# A helical minibinder for a sea anemone von Hippel-Lindau-like protein

The target was a von Hippel-Lindau-like protein from Actiniaria, the sea anemones. Its binding site was a largely hydrophobic surface of strands, edged by histidines, glutamates and arginines.

Target sequence: MENNDQDQEEQGMRSLHHHCVSPVRFQNRTGRNVNLIWIDYEGKQGMLVELQKEQDQNLNTYVTHPWLAEDSETKERLLLNFSEVFFPVEPEIVINDFRPRRAQAKRILVKITTPVHRLEKYCKQVILGLVDKENIKHLPLPPIIIKILLES

Starting minibinder, 91 residues: GKSKKELAIERVEAKIEVIPNEENKEIVELFLDDIKEAKSDEDVEFDLEVLLVFFRKALKKAEKEGDEENAELFKKLIKKHEKDLAEFRAQ

All structures and binding effects described here were computed, not measured.

Two binder helices formed most of the starting interface. On helix 2, Ile27, Leu30 and Phe31 covered target Ile95 and Ala103, while Asp34 and Glu37 paired with target Arg102. Helix 3 ran from Phe46, against target Val21, Pro23 and Asn60, to Lys57 and Lys60, beside target Glu90.

## Beside target Arg102

The first mutant, Asp34→Leu with Arg89→Thr, was a far poorer predicted binder than the starting design. Asp34 had formed a salt bridge with target Arg102, whereas Arg89, on helix 4, only grazed target His18 and Tyr62. Leucine cannot supply that charge pair, a plausible cause, but the mutant gave no reliable model of the complex.

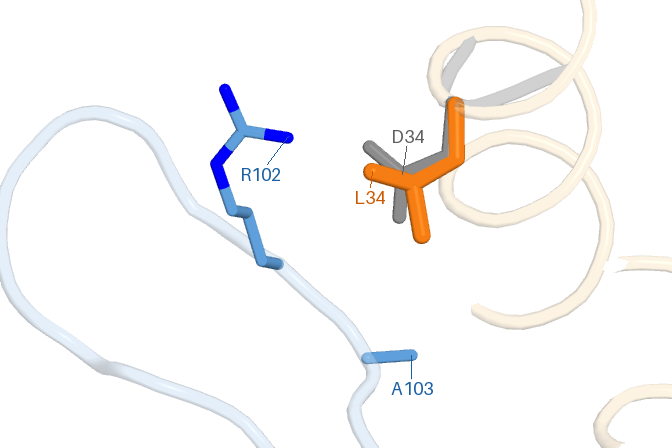
Asp34→Leu laid onto the parent's pose, with the old side chain gray, the new one orange, and target Arg102 and Ala103 blue. Throughout, dashed lines are the polar contacts of just the one model drawn; the text follows the consensus of the predictions, so the two can differ.

Asp34→Trp with Glu49→Asn brought a large predicted loss. Glu49, on helix 3, had rested against target Val21 and Tyr62 and hydrogen-bonded to the latter. The shorter asparagine may not have reached as far, while tryptophan put uncharged bulk in place of the bridge to target Arg102. With the binder's placement uncertain, neither idea could be checked.

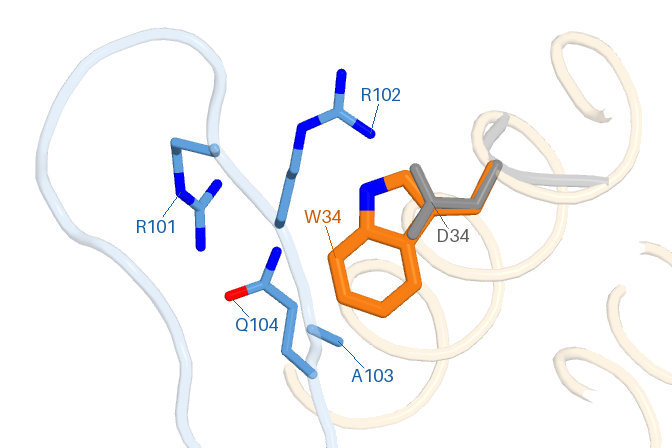
Asp34→Trp superimposed on the parent's pose, near target Arg101, Arg102 and Ala103.

## The middle of helix 3

Glu49→Phe and Val50→Phe together were predicted to be very harmful. Val50 had sat against target Ala105, and a close fit between small side chains may leave little room for a ring. Phenylalanine at 49 also lacked any side-chain group to keep the hydrogen bond to target Tyr62. No trustworthy binding mode emerged.

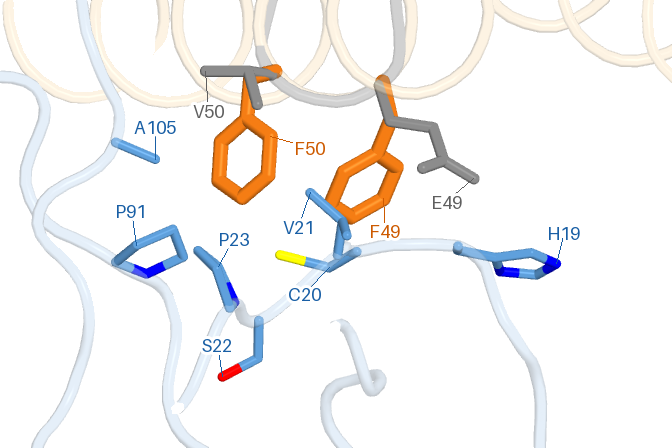
Glu49→Phe and Val50→Phe overlaid on the parent's pose, with target Val21, Pro23, Pro91 and Ala105.

The mutant carrying Glu49→Trp and Val50→Tyr was also a much poorer predicted binder, with no dependable position on the target. Both rings can donate hydrogen bonds, yet they did not stand in for the contacts with target Val21, Tyr62 and Ala105. Two adjacent aromatics were probably too bulky, although neither position was tested alone.

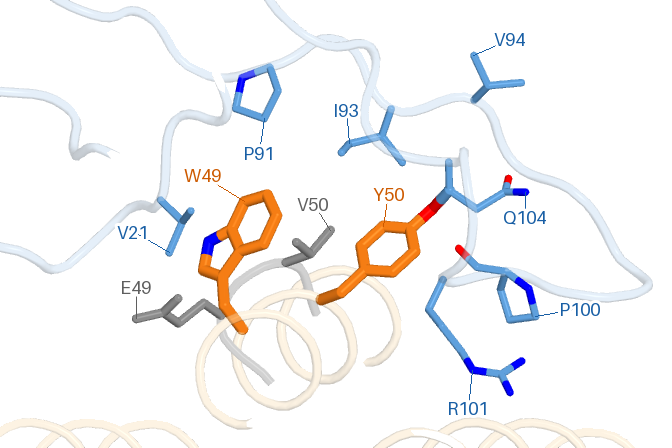
Glu49→Trp and Val50→Tyr, with target Val21, Pro91, Ile93 and Arg101.

## The face of helix 2 and the flanks of helix 3

A large predicted loss followed Leu30→Tyr with Arg56→Ser. Leu30 had nestled among target Ile95, Arg101, Arg102 and Ala103, and Arg56 had reached from helix 3 to hydrogen-bond with the backbone of target His19. The new contacts could not be established, but tyrosine may have crowded the first site and serine fallen short of the second.

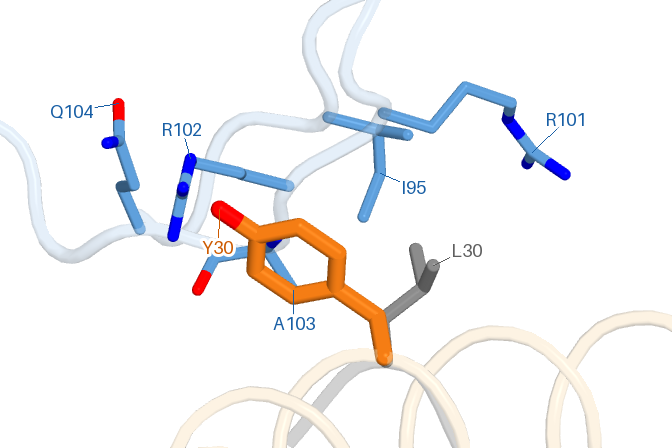
Leu30→Tyr placed on the parent's pose, among target Ile95, Arg101, Arg102 and Ala103.

Ile27→Tyr with Asp34→Tyr made a far poorer predicted binder, which could not be placed with confidence. Ile27 had made an aliphatic contact with target Ile95. Two broad rings on this face might have held helix 2 off the target, and the charge pair between binder position 34 and target Arg102 was again removed.

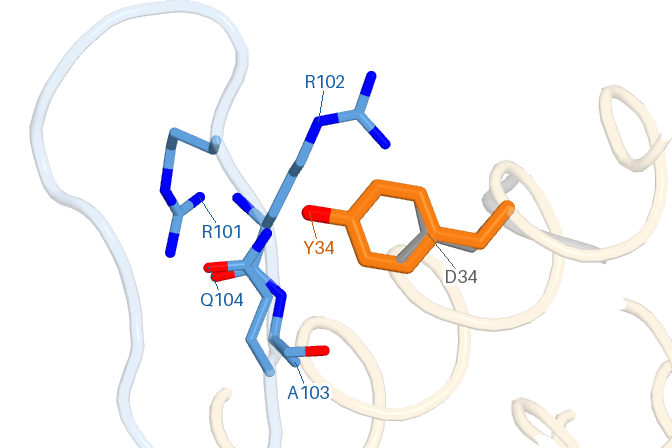
Asp34→Tyr laid over the parent's pose, beside target Arg101 through Gln104.

Phe31→Tyr combined with Arg56→Pro was predicted to be severely harmful. The first replacement added a hydroxyl to a ring that had lain on target Ala103, and the second removed the side chain bonded to target His19. Proline also tends to disrupt helices, so helix 3 itself may have suffered, though the modelled complex was too uncertain to tell.

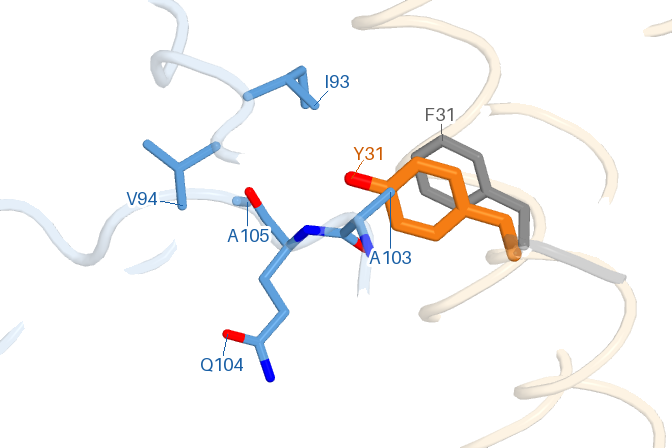
Phe31→Tyr superimposed on the parent's pose, with target Ile93, Ala103 and Ala105.

Phe31→Leu combined with Phe46→Tyr gave a predicted gain. Leu31 kept the contact with target Ala103, and Tyr46 met target Val21, Pro23 and Asn60 just as phenylalanine had. Nearby, binder Leu30 stopped leaning on target Arg102. Leucine may have fitted more easily, or the hydroxyl may have suited the polar edge at target Asn60, but the contacts did not explain the gain. Both replacements entered the parent sequence, the best design so far and the basis for the next comparison.

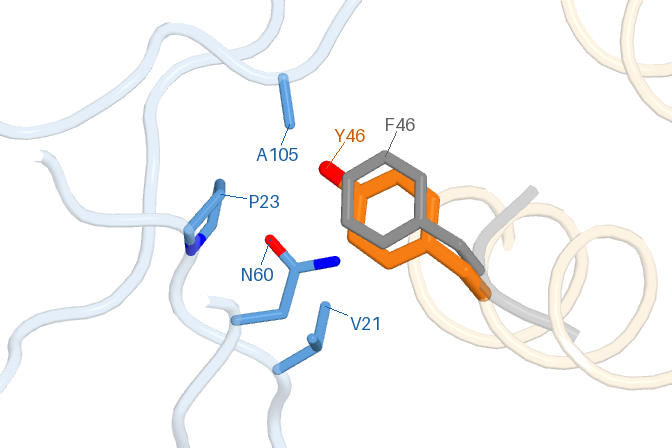
Phe46→Tyr, with target Val21, Pro23, Asn60 and Ala105.

## The hydrophobic strands and their margins

Glu26→Lys with Val53→Phe produced a large predicted loss and no credible complex. Glu26, on helix 2, had formed a salt bridge with target Arg101, which lysine would be expected to repel. Val53, on helix 3, had fitted against target Glu90, Pro91 and Ile93, where a phenyl ring may have been too large.

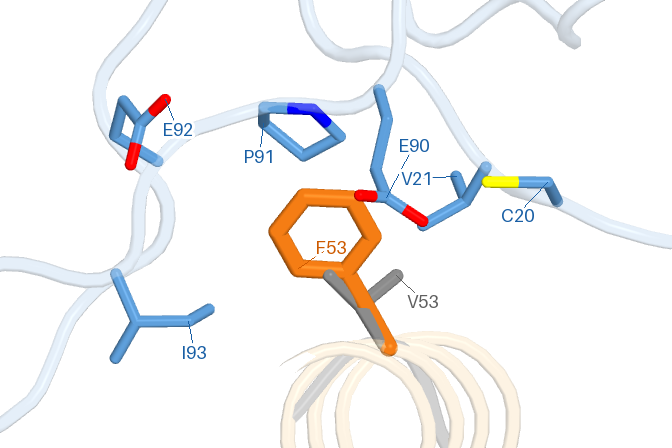
Val53→Phe overlaid on the parent's pose, near target Cys20, Glu90, Pro91 and Ile93.

Ile27→Thr with the reversion Tyr46→Phe was predicted to be harmless, leaving the result about level. Thr27 only brushed target Ile95 and Ala103, where isoleucine had sat firmly against Ile95, and Phe46 retained target Val21, Pro23 and Asn60. Unless the effects cancelled, neither close packing at 27 nor the hydroxyl at 46 was essential. The parent sequence was kept.

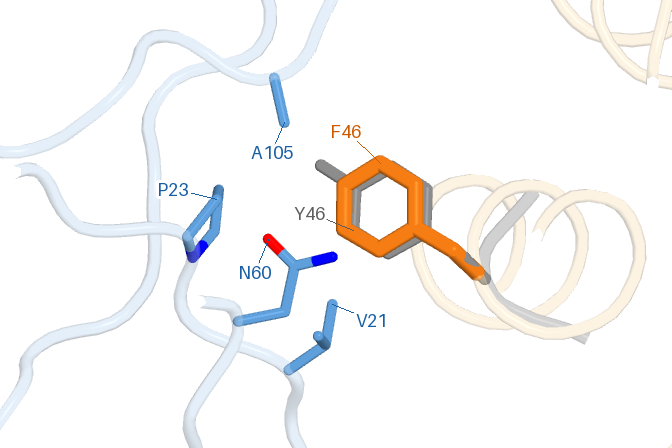
Tyr46→Phe beside target Val21, Pro23 and Asn60.

With Ile27→Trp and Val53→Trp, the design became a much poorer predicted binder. The branched side chains that had met target Ile95 and Ile93, respectively, both gave way to indoles, and the binder's orientation became uncertain. Added hydrophobic surface apparently could not make up for a mismatch in shape.

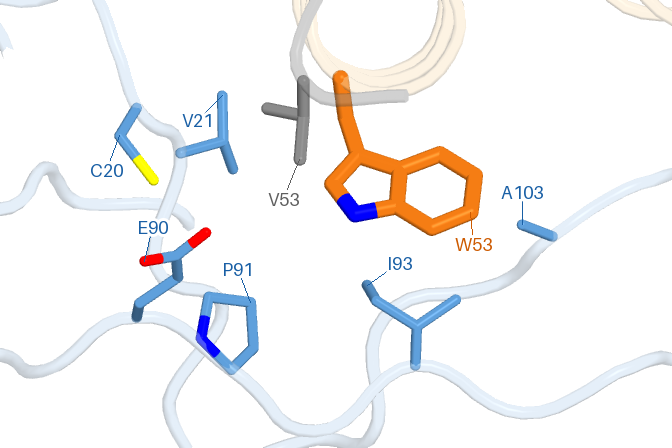
Val53→Trp, with target Cys20, Glu90, Pro91 and Ile93.

Asp34→Glu and Tyr46→Glu were jointly predicted to be very harmful. Position 34 kept its charge but gained a methylene, possibly misaligning it with target Arg102. At 46, a carboxylate replaced the ring covering target Val21 and Pro23, and burying charge on such a surface is generally costly. There was no reliable structure to confirm either explanation.

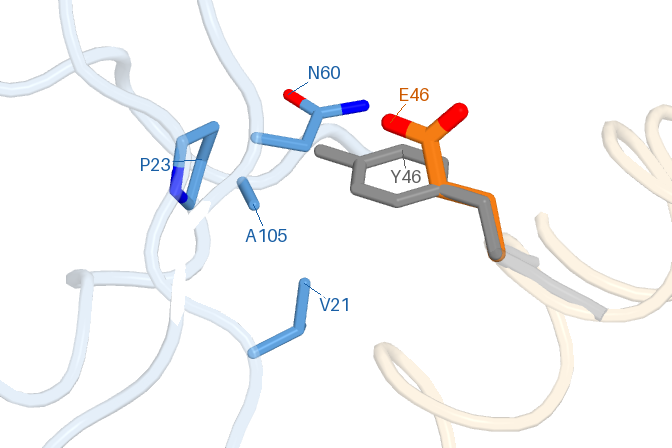
Tyr46→Glu laid onto the parent's pose, near target Val21, Pro23 and Asn60.

## Target Ala103 and the acidic loop

Asp34→Asn with Val53→Ser left predicted binding essentially unchanged. Asn34 exchanged the salt bridge to target Arg102 for a hydrogen bond to the backbone of target Ala103. Ser53 made only glancing contact with target Pro91 and Ile93, and binder Lys57 lost its packing against target Glu90 and Glu92. A benefit at one position could have masked a cost at the other. This mutant was not carried forward.

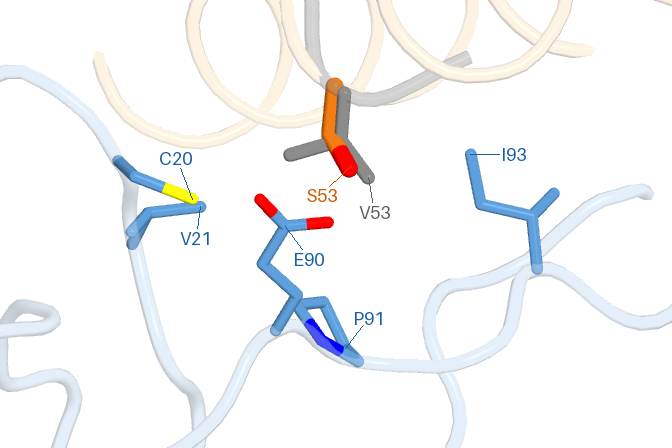
Val53→Ser, with target Glu90, Pro91 and Ile93.

Asp34→Asn with Lys60→Arg yielded a better predicted binder. Asn34 again bonded to the backbone of target Ala103; its amide can donate a hydrogen bond, which a charged aspartate side chain cannot. Arg60 preserved the salt bridge to target Glu90, perhaps with better geometry from its broad guanidinium group. This mutant differed from the previous one at both 53 and 60, so the gain could not be assigned to one residue. It became the parent sequence.

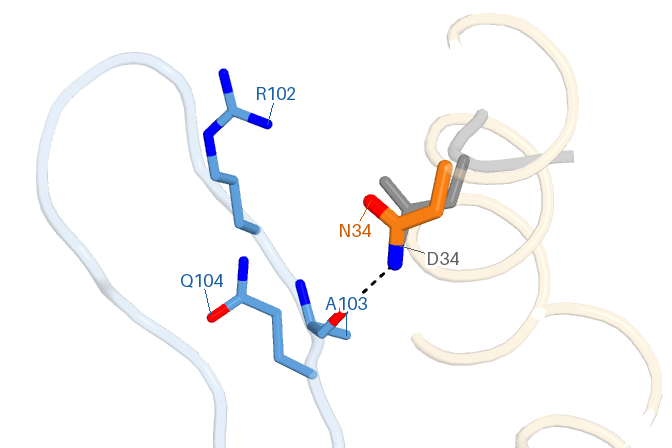
Asp34→Asn beside target Arg102, Ala103 and Gln104.

Val53→Glu with Arg89→Trp led to a predicted loss. Glu53 lay against target Cys20 and Glu90, giving up valine's contacts with Pro91 and Ile93 and bringing two negative charges close together. Binder Lys57 also lost its salt bridge to target Glu92. Trp89 now rested on target His18, and binder Phe54 on target Ile93, but these additions seemingly failed to offset the disturbance at the acidic loop.

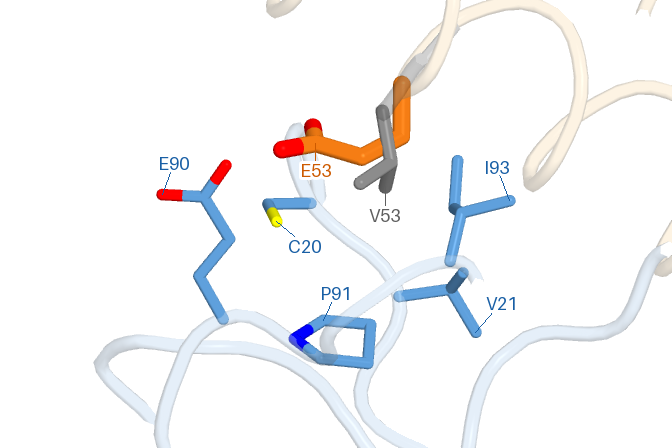
Val53→Glu among target Cys20, Glu90, Pro91 and Ile93.

The pair Asn34→His and Arg60→Thr was predicted to be strongly harmful. An imidazole may not have reproduced the amide's bond to the backbone of target Ala103, and short, neutral threonine could not form a salt bridge with target Glu90. The model did not settle on a convincing interface.

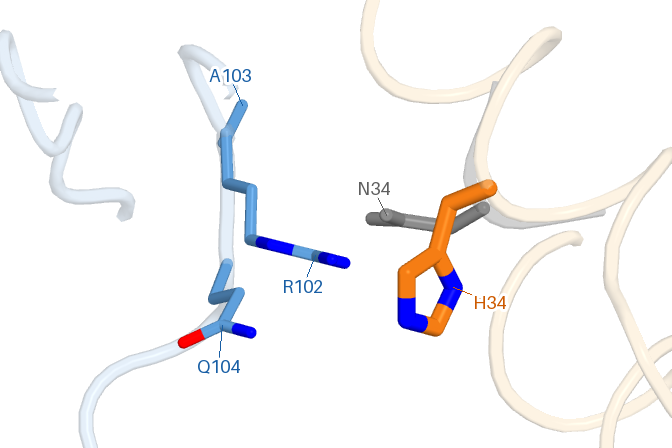
Asn34→His superimposed on the parent's pose, with target Arg102, Ala103 and Gln104.

Val53→Phe with Arg60→His gave a far poorer predicted binder. Phe53 kept valine's partners and added target Cys20, while binder Phe54 picked up target Ile93. However, His60 made no lasting contact where arginine had paired with target Glu90. Binder Lys57 also lost its packing and salt bridge with that glutamate, along with its hydrogen bond to the backbone of target Pro91. The polar network appeared to matter more than the extra packing, though either replacement could have disrupted it.

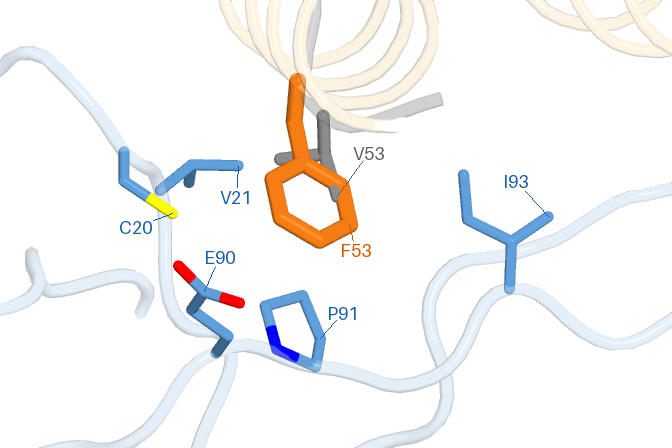
Val53→Phe, with target Cys20, Glu90, Pro91 and Ile93.

## The patches at target Ile95 and Pro23

Leu30→Ile with Tyr46→His was predicted to be harmful. Ile30 added target Ile95 and Arg102 to leucine's contacts with Arg101 and Ala103, but binder Ile27 lost its hold on target Ile95. His46 hydrogen-bonded to target Asn60 and no longer covered Val21 and Pro23, while binder Arg89 gained a hydrogen bond to target His18. The new bonds were probably a poor exchange for the lost hydrophobic cover, and the parent sequence stood.

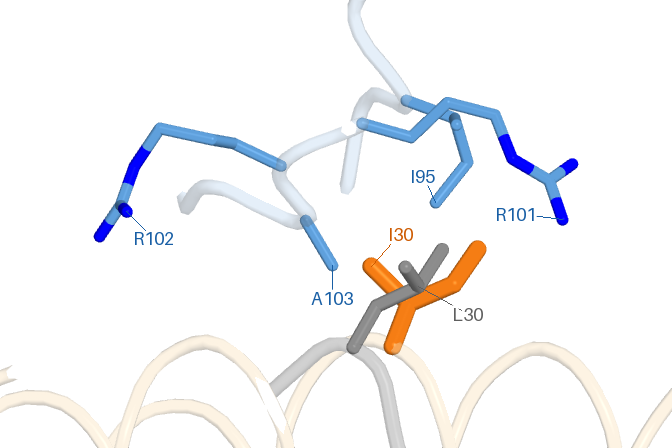
Leu30→Ile among target Ile95, Arg101, Arg102 and Ala103.

## The whole interface

The best design carried Phe31→Leu, Asp34→Asn, Phe46→Tyr and Lys60→Arg, and was a far better predicted binder than the starting design, with a confidently modelled interface.

Final sequence: GKSKKELAIERVEAKIEVIPNEENKEIVELLLDNIKEAKSDEDVEYDLEVLLVFFRKALRKAEKEGDEENAELFKKLIKKHEKDLAEFRAQ

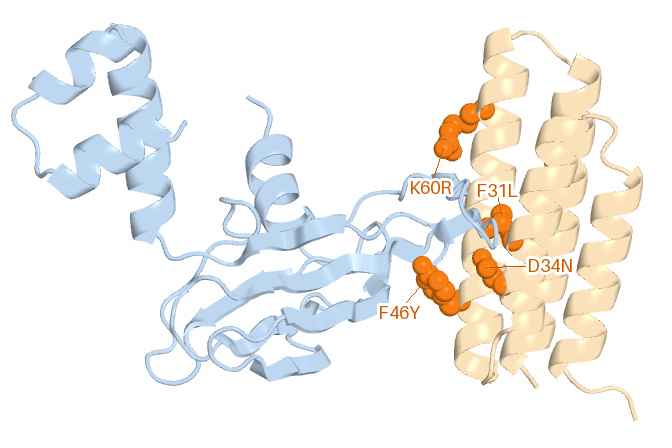
The final complex, with the target pale blue, the binder pale orange, and side chains that differ from the start as orange spheres.

Because replacements always came in pairs, the preferences at individual positions remained inferences. On helix 2, the predictions favored aliphatic side chains at 27, 30 and 31 over target Ile95 and Ala103, although threonine was tolerated at 27. They favored a compact polar residue at 34, with asparagine bonding to the target backbone in the best design, and retained Glu26 and Glu37 opposite target Arg101 and Arg102.

On helix 3, they favored tyrosine or phenylalanine at 46 over target Val21 and Pro23, glutamate at 49 beside target Tyr62, and small side chains such as valine at 50 and 53. Long basic residues completed the interface, with Arg56 reaching the backbone of target His19, and Lys57 and Arg60 engaging the acidic loop around target Glu90.

The predictions disfavored mutants that introduced aromatic rings at 27, 30, 34, 49, 50 or 53, placed an acid at 46 or 53, or gave up the long basic side chain at 56 or 60. Overall, they favored a compact hydrophobic center bordered by complementary charges and hydrogen bonds to the target backbone.